Mutations in a minibinder against a DUF4390 domain-containing protein

The target is a DUF4390 domain-containing protein: MKKFARNMLFTAGFLLFHAFYAHAIENINMEIQKNNSFLTVKAHIIPSQEFIDDFKNGLSKNILILVELYRRWSIIPDEFISGVQIQRILIPDPIKDEFIIKTLEGDKLTEKRFKNWQEALDWALKTEPIKIANINNVDRGKYYIKITVESNIKKLPSVLEHILFFIPTYEKKITKESEYFRLP

The starting binder is: MEREFEILYARVKKENGYIILRFLFYDKTDGKLIMPAGRLKRDKKDKNKYYFEFLEEKYYLTEEQLKKILS

Every structure and every effect on binding here is a computational prediction, and none has been measured.

The first round changes the binder from L to D at position 55 and from E to K at position 56, a pair predicted to be severely damaging. In the parent, the best design so far, loop residue L55 only grazes the target's K131, while E56 hydrogen bonds with the target's N134 and rests against it. The mutant cannot be placed reliably on the target. Losing the N134 contact is a plausible cause, but this round cannot separate the two mutations, and both are dropped.

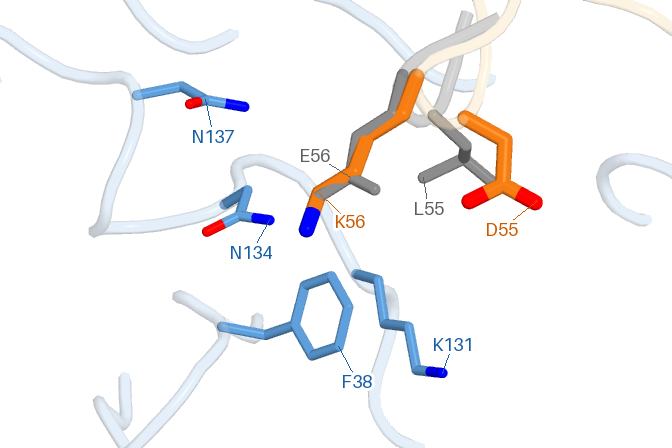
L to D at 55 and E to K at 56, overlaid on the parent's pose near target K131, N134 and N137, with old side chains gray, new ones orange and target residues blue. These views use one predicted model apiece and draw its polar contacts as dashes; the text counts only contacts that most of the models share.

Next, N to R at position 16 is disfavored by the calculation. N16 sits in a binder loop, touching target P77 and hydrogen bonding to the backbone of target D78. With arginine, no dependable binding mode emerges. A short amide probably suits this close approach to the backbone better than a long, charged side chain, and N16 stays.

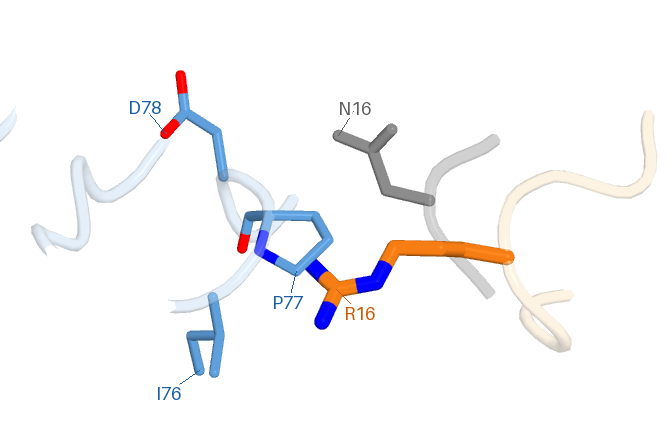
N to R at 16, overlaid on the parent's pose beside target I76, P77 and D78.

With I to D at position 34, the binder is predicted to bind far worse. I34, on the third strand, lies against the target's D107. Aspartate would remove that packing and put two negative charges side by side, which may be why the mutant has no convincing position on the target. The parent is unchanged.

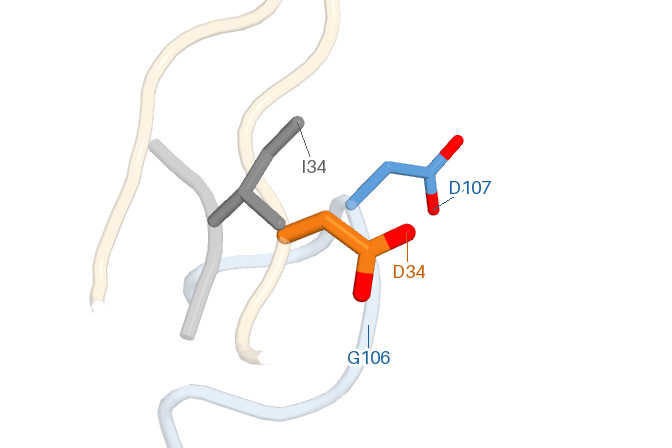
I to D at 34, with target G106 and D107.

L to Y at position 33 is predicted to be advantageous. On the same strand, the leucine touches target F166, whereas the tyrosine lies against target L104 and I163. The larger ring seems to bridge these hydrophobic side chains well enough to outweigh a lost hydrogen bond between binder R39 and the backbone of target F80. Y33 is carried forward.

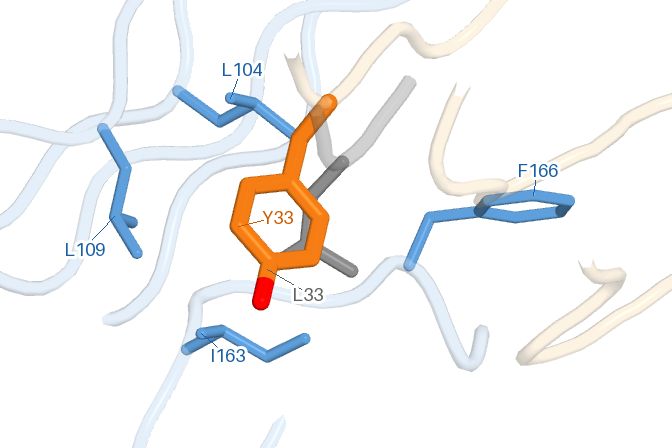
L to Y at 33, among target L104, L109, I163 and F166.

After A to T at position 37, the modelled interface deteriorates sharply. A37, on the fourth strand, forms a backbone-to-backbone hydrogen bond with target G83 and sits directly against it. Strands paired this closely probably leave no room for a branched side chain, and the threonine variant does not dock with any certainty. Alanine is kept.

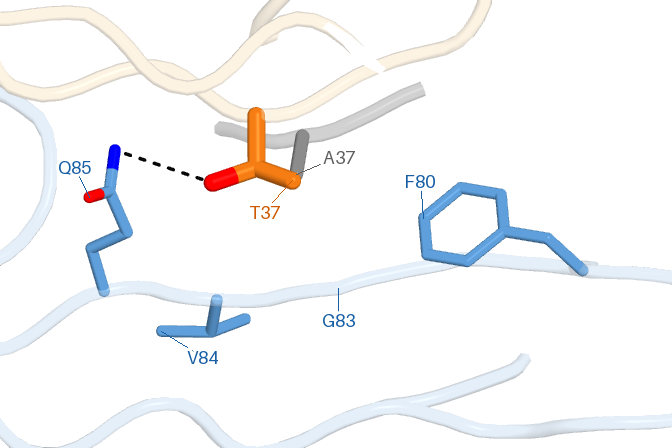
A to T at 37, facing target G83, V84 and Q85.

The next round combines E to L at position 15 with Y to T at position 33, and the calculation strongly disfavors it. In the parent, first-strand E15 touches and hydrogen bonds to target Y70, while Y33 covers target L104 and I163. Leucine cannot make that bond, and threonine offers much less surface than a ring. Either loss could explain why no reliable complex is found, and neither mutation is kept.

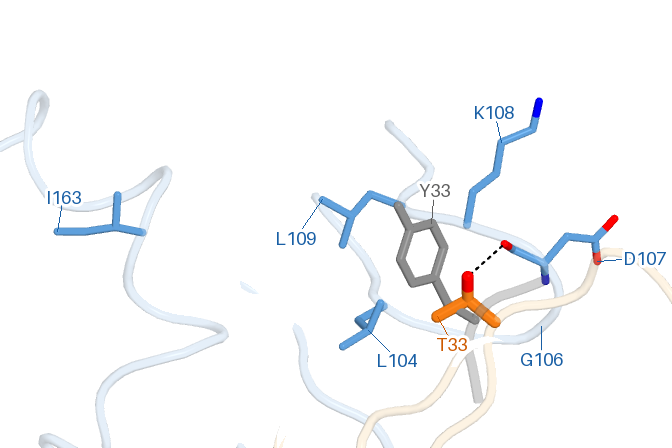
Y to T at 33, near target L104, G106, D107 and I163.

Y to N at position 9, together with R to Q at position 22, is favored by the calculation. On the first strand, Y9 leans on target F165, whereas N9 hydrogen bonds to that residue's backbone. On the second, R22 contacts target L66, Q85 and F166 and forms a salt bridge with target E68, whereas Q22 touches and hydrogen bonds to Q85. Binder K13 now pairs with E68, which may compensate for the missing arginine. The gain cannot be assigned to either mutation alone, and both enter the parent.

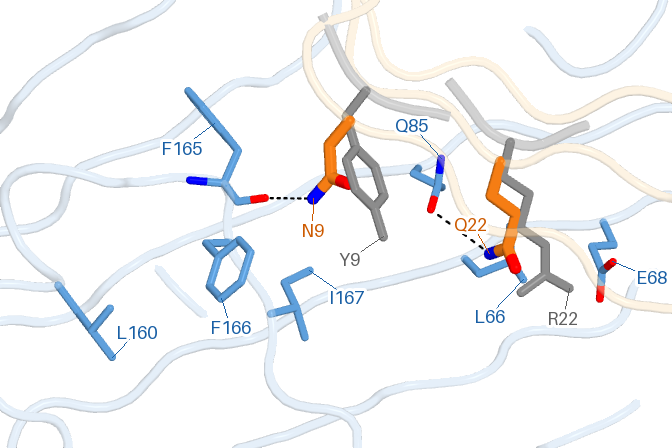
Y to N at 9 and R to Q at 22, with target L66, E68, Q85, F165 and F166.

E to D at position 15 is predicted to be damaging. E15 rests on target Y70 and forms a salt bridge with target K146, although it is also near the target's negative E68. D15 touches and hydrogen bonds to Y70 but loses the salt bridge, presumably because it is one carbon shorter. Elsewhere, binder Q22 loses its hydrogen bond to target Q85, and binder K32 its packing against target D107. Glutamate stays.

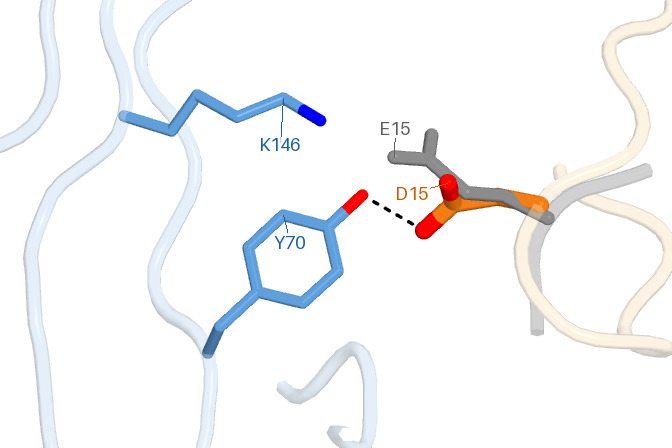
E to D at 15, beside target Y70 and K146.

I to F at position 20 gives a variant predicted to bind much worse. I20, on the second strand, nestles against target F80, but with phenylalanine the binder's placement becomes uncertain. Both residues are hydrophobic, so the likely difficulty is accommodating a larger, rigid ring. The parent retains I20.

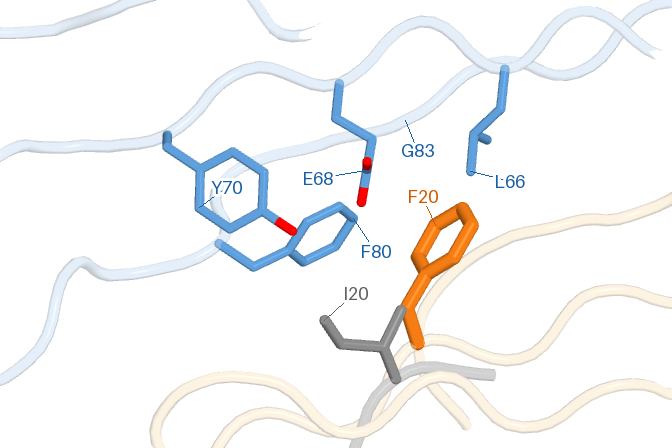
I to F at 20, with target L66, Y70 and F80.

A to W at position 37 is heavily disfavored. Alanine's snug contact and backbone hydrogen bond with target G83 give way to a complex that cannot be modelled with confidence. As with threonine, the added bulk probably holds the paired strands apart, and the mutation is discarded.

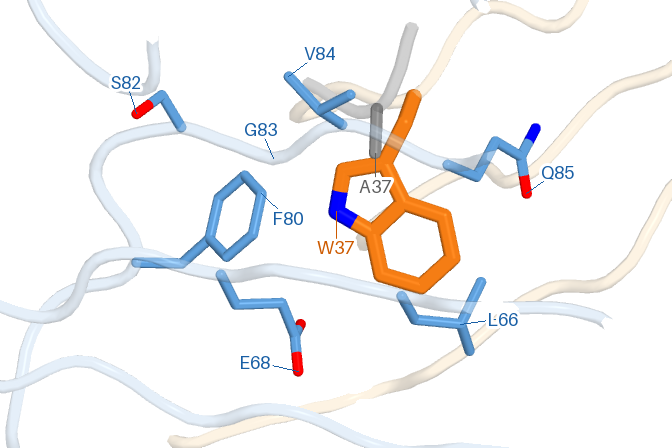
A to W at 37, near target F80, G83 and Q85.

When I to F at position 20 is paired with P to Y at position 36, the modelled interface deteriorates. F20 contacts target L66 as well as F80, and fourth-strand Y36 preserves proline's backbone hydrogen bond to target Q85. Binder K32 trades packing for a salt bridge with target D107, and binder I34 gains contact with target G106 and D107. However, binder E15 loses its salt bridge to target K146, and binder F23 its backbone hydrogen bond to Q85. The penalty is smaller than for F20 alone, so Y36 appears to soften it, though its own contact does not show how. Neither mutation is kept.

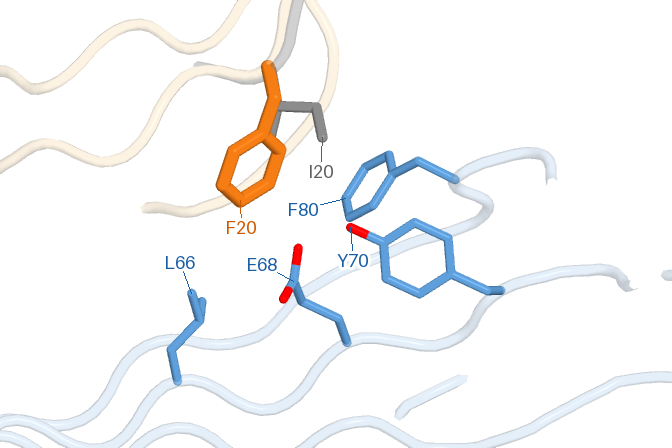
I to F at 20 in the double mutant, with target L66, E68, Y70 and F80.

On its own, E to K at position 56 is predicted to be highly damaging. In this parent, E56 touches and hydrogen bonds to the target's N134 and N137, while the lysine variant finds no trustworthy fit. A carboxylate can accept hydrogen bonds from asparagine and a lysine side chain cannot, which may be the reason. This mutation could therefore account for the first round, leaving the effect of D55 unknown. The parent stands.

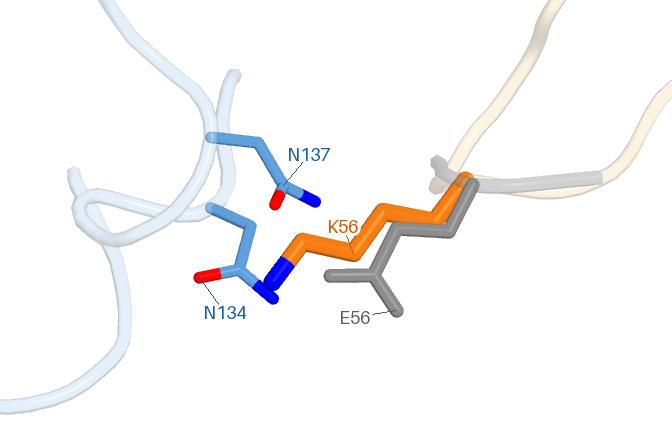
E to K at 56, overlaid on the parent's pose next to target N134 and N137.

With K to R at position 13, the modelled interface improves. This first-strand residue keeps its salt bridge to target E68 and adds a hydrogen bond to target Y70, although it also comes near the target's positive K146. Arginine's broad head group may engage this polar patch better than lysine's single amine. R13 joins the parent.

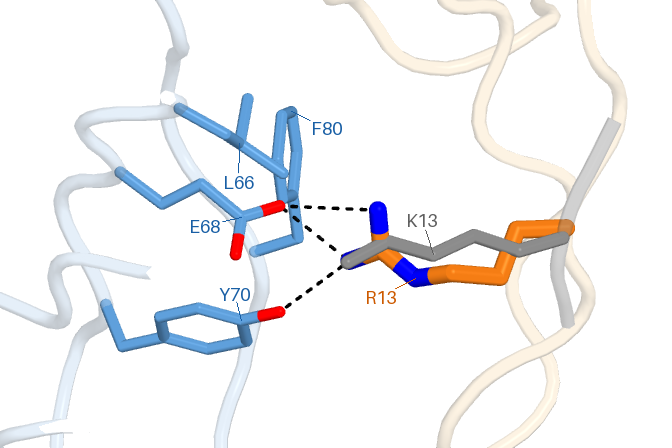
K to R at 13, near target E68 and Y70.

E to D at position 56 is predicted to bind better. Like glutamate, aspartate touches and hydrogen bonds to target N134 and N137, while binder N9 and R11 lose contact with target F166. These contacts do not explain the gain, though a shorter acid might make the same bonds with less flexibility to give up. D56 is carried forward.

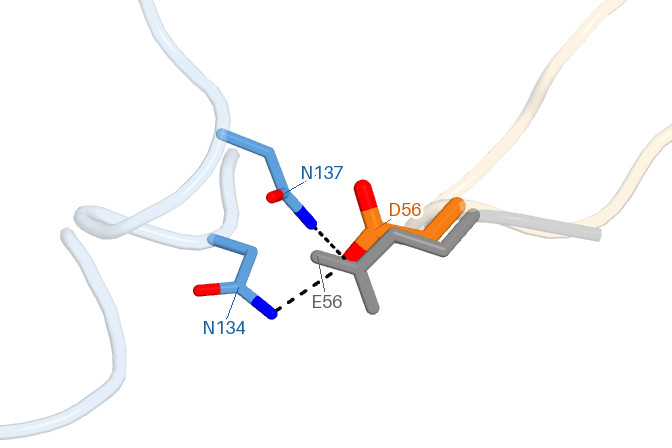
E to D at 56, with target N134 and N137.

R to K at position 13 is disfavored by the calculation. Lysine still pairs with target E68 and avoids arginine's proximity to target K146, but binder E15 now sits near the like-charged E68. That repulsion may contribute. The Y70 hydrogen bond is unlikely to be arginine's whole advantage, since R13 lacks it in this parent. Arginine is retained.

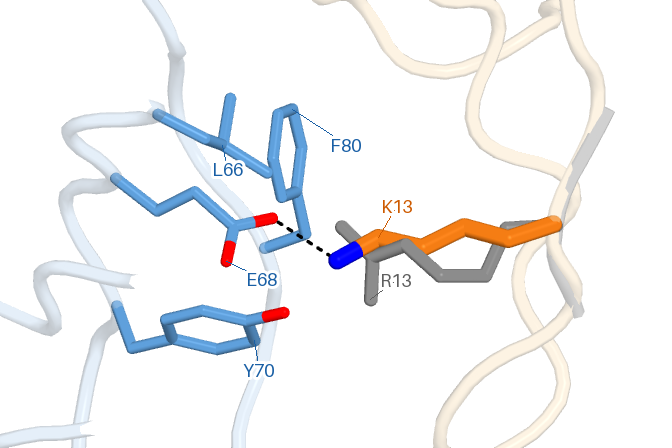
R to K at 13, near target E68 and Y70.

The best design overall carries Y to N at 9, K to R at 13, R to Q at 22, L to Y at 33 and E to D at 56, and is predicted to bind far better than the start, with a confidently modelled interface: MEREFEILNARVRKENGYIILQFLFYDKTDGKYIMPAGRLKRDKKDKNKYYFEFLDEKYYLTEEQLKKILS

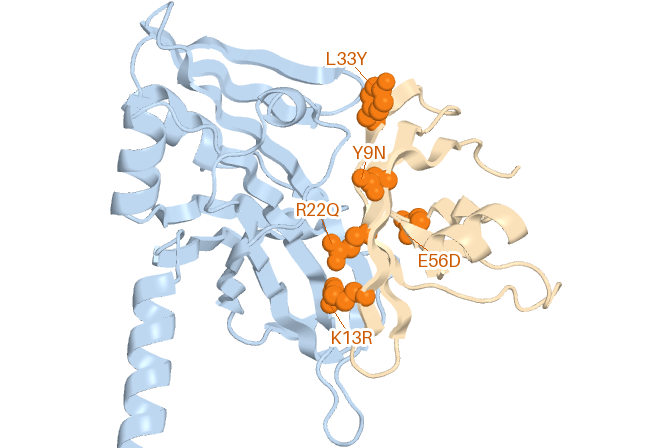
The whole final complex, with the target pale blue, the binder pale orange and side chains that differ from the start as orange spheres.

Against this target, the predictions favor close backbone pairing, with binder A37 against target G83 and binder M35 against target Q85. They also favor well-fitted packing, with isoleucine at 20 on target F80 and tyrosine at 33 on target L104 and, in the best design, F165. Amides at 9 and 22 are favored as a pair, with Q22 hydrogen bonding to Q85.

At the polar sites, the preferred residues are arginine at 13 for target E68, glutamate at 15 for target Y70 and K146, asparagine at 16 for the backbone of target D78, and an acid at 56, preferably aspartate, for target N134 and N137. Binder R11 and R39 form salt bridges with target E150 and E79, respectively, but are never varied. The predictions argue against extra bulk at 37, phenylalanine at 20, arginine at 16, a shortened acid at 15, aspartate at 34 beside target D107, and lysine at 56.